Student: How does a binder grip a site that combines the polar backbone of a strand with greasy side chains and nearby charges? The target here is a cytoplasmic protein from Enterobacterales, possibly just one domain of it, and the binder is a nanobody.

The target sequence is: MELNLNTWLVGLSVDVGGTEMMVYYLVSASDLAQAEAGVLEMGRTWWPSLQREDDRHRWEYAAGVVWFNSIVLLDDVENSILRGLKFLDAWTVTGAPDAPVLRDEWGNDWRDITR

The starting nanobody is: EVQLVESGGGLVQPGGSLRLSCAASGRISDLPIMAWYRQAPGKGRELVAGIFSFGSLFYADSVKGRFTISRDNAKNTLYLQMNSLRPEDTAVYYCVADTRLTLAIDPSPEDPYKYWGQGTLVTVSS

Folding the sequences together gives this model.
């Protein structure tokens, strides 16, 4: 049975030692709330040992800080183009809002990926 | 593309209440931004209330405590409950949807990713 999924382009900001960069992902989910659950999981598990999380979706670690920056609903043309460029990792979010499961195109689980 | 149709405007006395509705053609549960703007005679458009990603809510200071934004994903409808209306609330109210959210708050009416309804007139007068 196939899920009816949409895809969002998600931007996270990452600061390490005063050097700030943007990281982008393609995130597919059944609705925005599920995509958001996936984004929260990414932020909370970016590095080991999360120290602090605030209500603006900022995640503080000993190594640095990660925060939510942007989310853009893609149409079919935008999604096709971005996937075709092969520059962005693509993750599909399933599971319950409080226990999301993120898997990439190869079946890898987000929690198993080391940063 | 998202099509939006507002309803529920009208004439009401000061202190009264109205509920605005916005029916959408696209699935609103996928949109990172839905909002109500208003434009009073001779003034620019202003953001009144918004629902943003992660359930974040915004209300202009002039309406806090009096207006409530909400949505019903099953009915695919955005609402604005307006209580304790004042003559200063007289305006054309617009439903807005945006497929893009960034941390920069700049709701430009000419943004090609922002979709607007036709507007519904609210008049608050004795």

Tutor: It has to satisfy hydrogen bonds while covering nonpolar surface. Every structure and binding change we discuss is a computational prediction, not an observation. Numbering is sequential along each chain and follows no antibody scheme.

Initially, the binder's CDR3 loop pairs its backbone with target N69, I71 and L73. In CDR2, F54 lies against target E36, V39, L40, H57 and F68, while CDR1 reaches target N6, W8, S30 and L32. Each candidate carries substitutions in the binder and is compared with the current lead, beginning with this design.

Student: Is S29N with F54L harmful or helpful?

Tutor: Very harmful, the prediction suggests, with no reliable placement on the target. Binder S29 bonds to target L32 through its backbone, which asparagine could also do. Leucine may fill the space between the target's helix and strands less well than the F54 ring, but the effects cannot be separated.

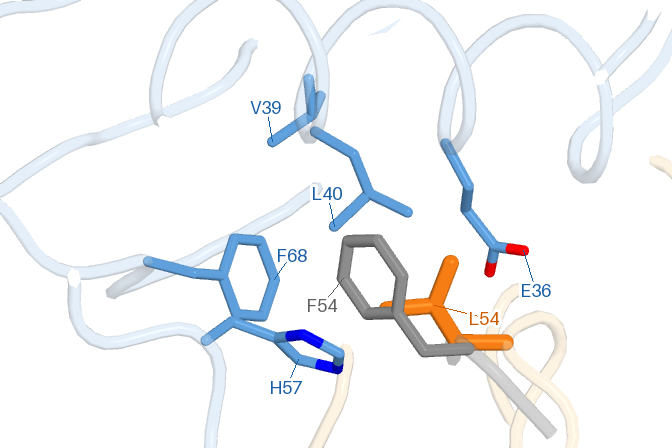
F54L overlaid on the earlier pose, with the old side chain gray, the new one orange, and target E36, V39, L40, H57 and F68 blue. Each close-up shows one of several predicted models, with close polar atoms joined by dashes; the discussion ignores those that don't recur across predictions.

Student: Do R100N and L101I make the binder stick better?

Tutor: No, they make predicted binding worse. N100 still touches target V72, as arginine does. I101 keeps the backbone bond and packing with target I71 but loses leucine's contact with target F68, perhaps because isoleucine branches closer to the backbone.

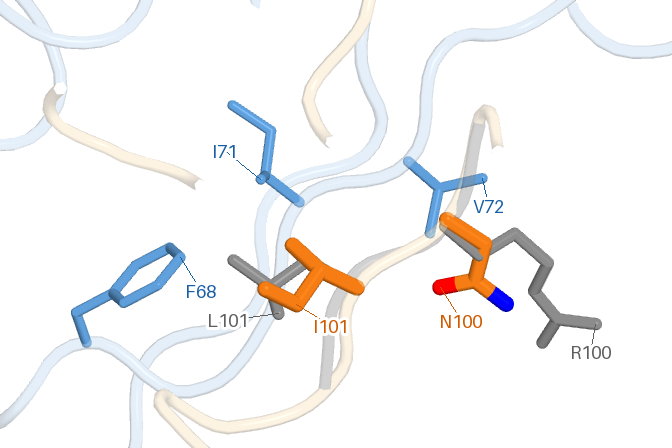
L101I and R100N with target F68, I71 and V72.

Student: Would R27Y with D30F be a gain or a loss?

Tutor: A large predicted loss, leaving the binding geometry uncertain. In the current lead, R27 hydrogen-bonds to the backbone of target S30. Binder D30 bonds to target N6 and W8, the latter through backbone, and rests against W8 and L73. Bulky aromatic rings may disrupt this polar network.

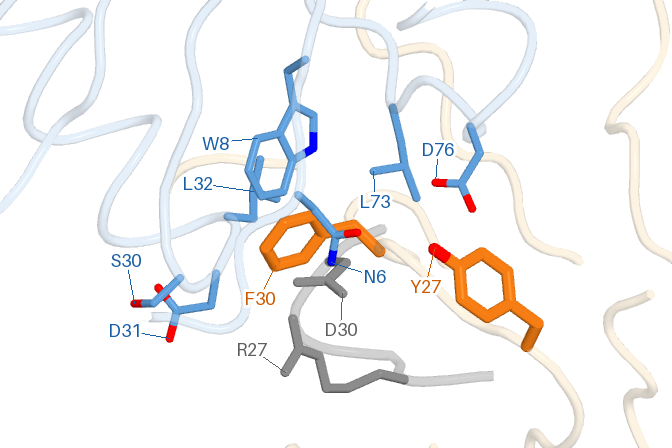
D30F and R27Y overlaid on the earlier pose, near target N6, W8, S30 and L73.

Student: Does S29M with S53R hurt or help?

Tutor: It is predicted to hurt badly, and no dependable complex emerges. Binder S53 only grazes target L32, E36 and I71. Arginine could in principle pair with E36, but it may be too large here, and methionine could also disturb the backbone bond to L32.

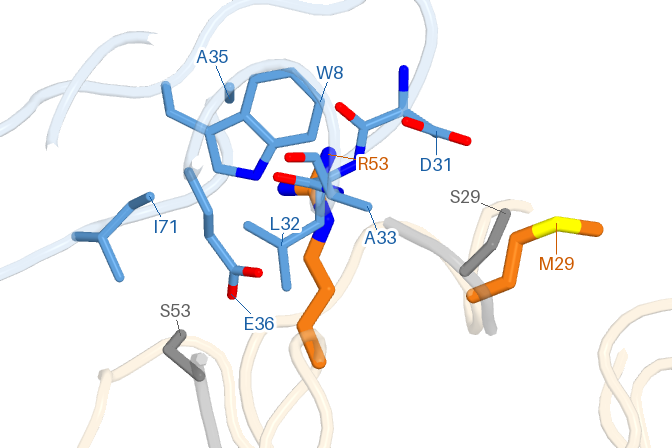
S53R and S29M overlaid on the earlier pose, near target D31, L32, E36 and I71.

Student: I would value your view on T102N with L103P: does binding improve?

Tutor: No, computed binding is far worse, without a trustworthy arrangement. Binder T102 brushes target N69 and S70, while L103 lies against N69 and pairs with its backbone. Proline lacks an amide hydrogen and restricts the backbone, making it a plausible culprit, though not an isolated one.

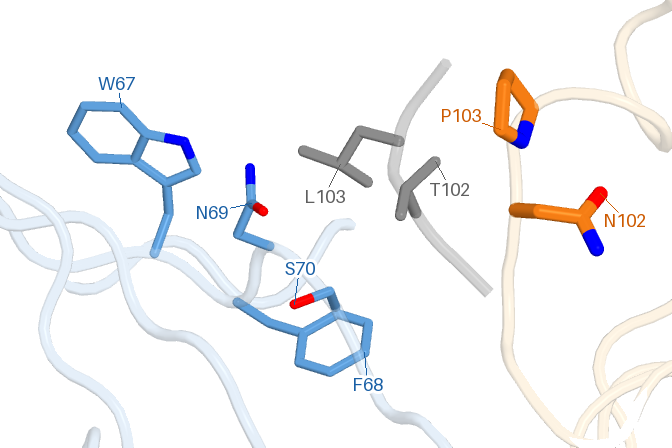
L103P and T102N overlaid on the earlier pose, beside target W67, F68, N69 and S70.

Student: Is S29F with T102D a gain or a loss?

Tutor: A heavy loss in the model, which cannot settle where the binder sits. A ring replacing S29 might strain the backbone bond to target L32, and aspartate brings a charge beside target N69 and S70. The original contacts do not decide between these guesses.

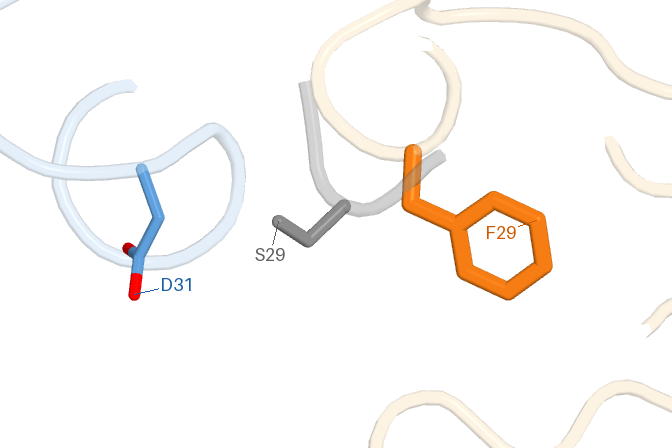
S29F beside target D31.

Student: Are D30Y and F54L harmful or helpful together?

Tutor: Very harmful, by prediction, with no clear docking. These substitutions alter both the polar contact with target N6 and the aromatic packing around target V39 and F68. F54L has now fared poorly with different partners, which casts suspicion on it without proving it responsible.

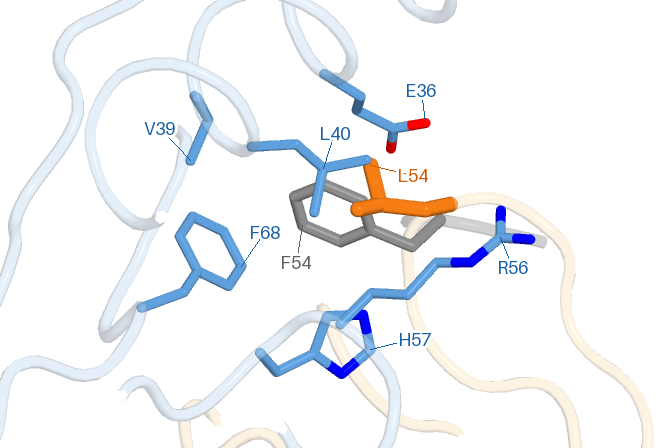
F54L among target E36, V39, L40, H57 and F68.

Student: Does S56R with L101F make the nanobody hold on better?

Tutor: Yes, it improves predicted binding, and this candidate becomes the current lead. Binder S56 has no lasting contact, whereas the new arginine hydrogen-bonds to the backbone of target D55 and lies against the target's own R56, despite their like charges. F101 preserves leucine's contacts with target F68 and I71, including the backbone bond, and its ring may cover them more fully. Binder S53 also gains a hydrogen bond to target E36. Either substitution, or both, could supply the benefit.

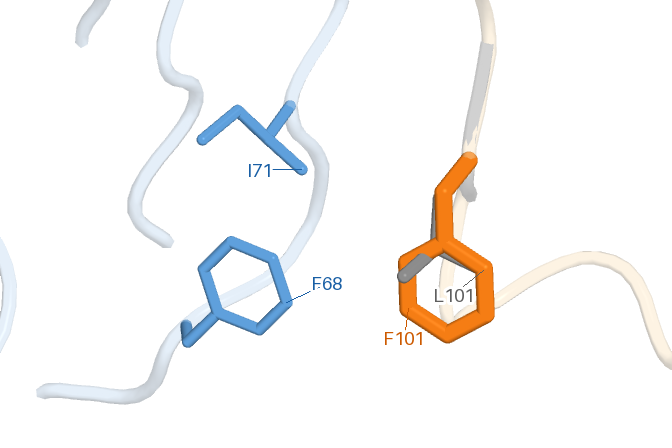
L101F against target F68 and I71.

Student: With those carried forward, would F54Q and R100E be a gain or a loss?

Tutor: A large computed loss, with no convincing bound position. Glutamine puts a polar amide where the ring meets target V39, L40 and F68, probably a poor exchange. Glutamate reverses the charge beside target V72, which may also be unwelcome on an overall acidic protein.

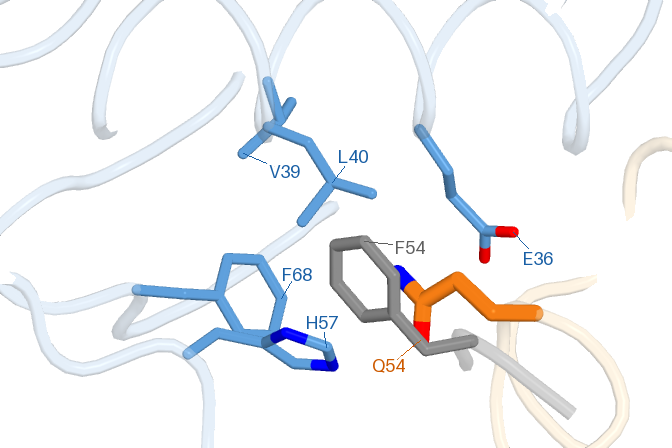
F54Q overlaid on the earlier pose, among target E36, V39, L40, H57 and F68.

Student: Is D30F with R100W helpful or harmful?

Tutor: Very harmful, apparently, and the predicted complex is unreliable. Binder D30 touches target W8 and L73, and R100 touches target V72, so these neighbours might seem to invite aromatics. Phenylalanine, however, cannot offer a side-chain hydrogen bond to target N6, and either ring might crowd the interface.

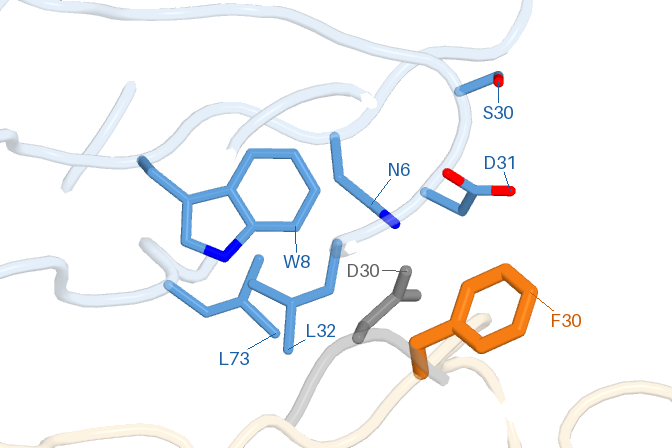
D30F near target N6, W8, L32 and L73.

Student: Do F54H and F101M tighten binding?

Tutor: No, expected binding is far weaker, and the binder's position becomes doubtful. Both phenylalanines touch target F68 in the current lead. Histidine is smaller and more polar, and methionine is more flexible, so together they may loosen that shared hydrophobic cluster.

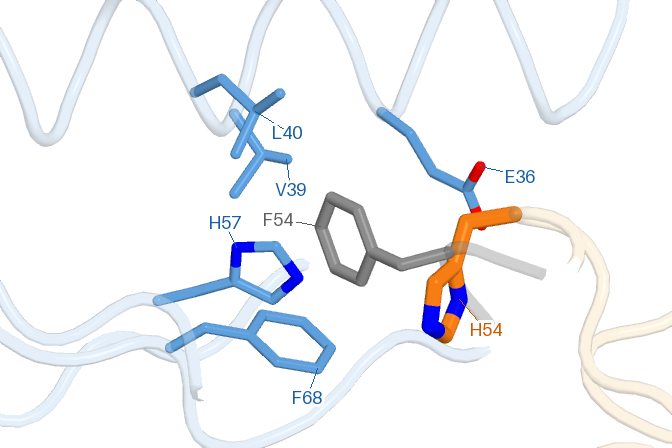
F54H overlaid on the earlier pose, among target E36, V39, L40, H57 and F68.

Student: Would binding gain or lose from D30V with T99L?

Tutor: It is predicted to lose greatly, with no credible placement. Valine is compact but nonpolar, so losing the bond to target N6 may matter even without added bulk. Binder T99 contacts target L73 and pairs with its backbone, an alignment that leucine could upset.

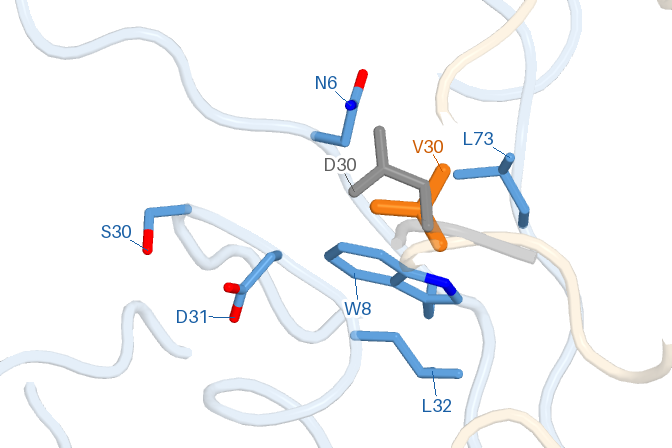
D30V overlaid on the earlier pose, near target N6, W8, L32 and L73.

Student: Is T102A with A104S harmful or helpful?

Tutor: Harmful, according to the model. In the current lead, T102 rests against target S70, and alanine keeps that contact. S104 skims target N69, where A104 has no persistent partner. These small differences do not really explain the decline.

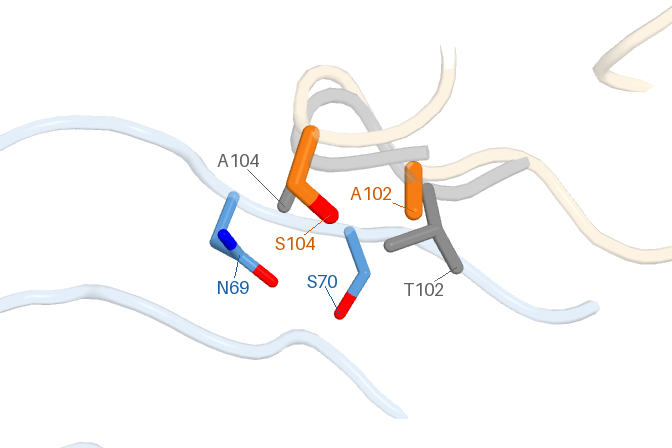
T102A and A104S beside target N69 and S70.

Student: What is your view of A104G with I105L: does the binder stick better?

Tutor: Yes, modelled binding improves, and both substitutions join the current lead. Neither position holds a steady contact with the target, before or after, although binder S53 now touches target F68. Glycine might let CDR3 settle into a more favorable shape, but the contacts leave the cause open.

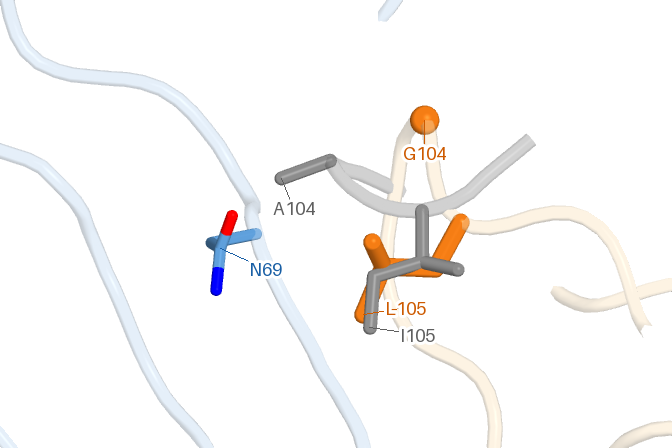
A104G and I105L with target N69.

Student: Would R27S with F101L be a gain or a loss?

Tutor: A large predicted loss. The short S27 gives up arginine's bond to the backbone of target S30. L101 still holds target I71 but misses F68, as does binder S53. New contacts from binder P32 to target I71 and binder L103 to target F68 apparently fail to compensate. Leucine does reach F68 in the starting design, so its fit seems to depend on its surroundings.

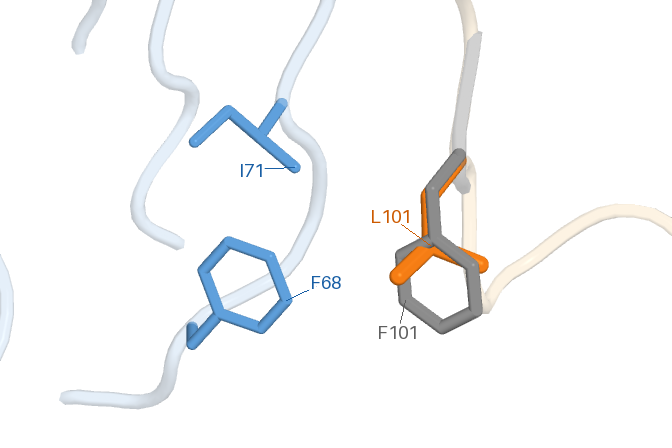
F101L with target F68 and I71.

Student: Does D30S with F101L hurt or help?

Tutor: It hurts greatly in the prediction. The binder's S30 retains aspartate's contacts with target N6, W8 and L73, and binder R27 even adds bonds to target N6 and the backbone of N4. Yet binder positions 101 and 53 again lose target F68. That recurrence points toward F101L, although removing aspartate's charge may also cost something.

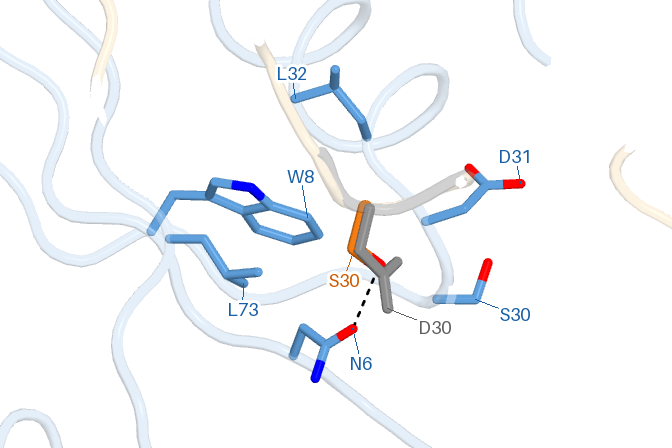
D30S near target N6, W8, L32 and L73.

Student: Which design comes out best overall?

Tutor: The one carrying S56R, L101F, A104G and I105L. It is predicted to bind far better than the start, and its interface is modelled with confidence.

Its sequence is: EVQLVESGGGLVQPGGSLRLSCAASGRISDLPIMAWYRQAPGKGRELVAGIFSFGRLFYADSVKGRFTISRDNAKNTLYLQMNSLRPEDTAVYYCVADTRFTLGLDPSPEDPYKYWGQGTLVTVSS

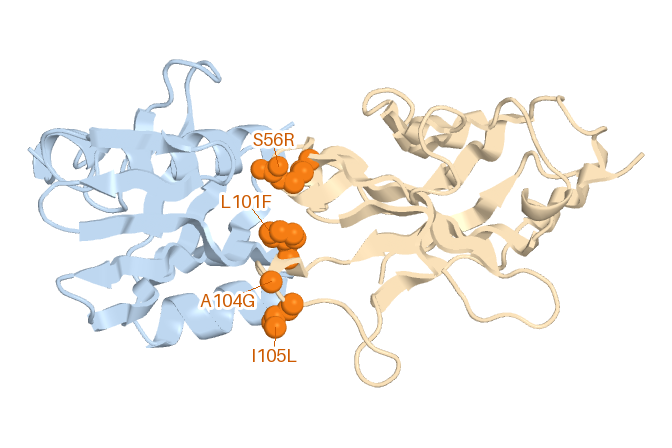
The final complex, with the target pale blue, the binder pale orange, and side chains that differ from the start as orange spheres.

Student: So what does this target want from a binder?

Tutor: The predictions favor backbone pairing supported by aromatic packing. Binder T99, F101 and L103 pair with target L73, I71 and N69, while R100 and T102 cover target V72 and S70. Phenylalanine is favored at binder positions 54 and 101, where both rings meet target F68.

Around that core, they favor polar side chains on the binder: R27 and R56 reaching target backbone, D30 beside target N6, and a small S53 bonding to target E36. They also favor keeping binder S29, and adopting G104 with L105.

Because the substitutions come in pairs, the individual warnings remain inferences. The predictions argue against smaller or more polar replacements for either phenylalanine, nonpolar or aromatic residues at binder position 30, extra bulk at 29 or 53, and proline where CDR3 pairs with the target's strand.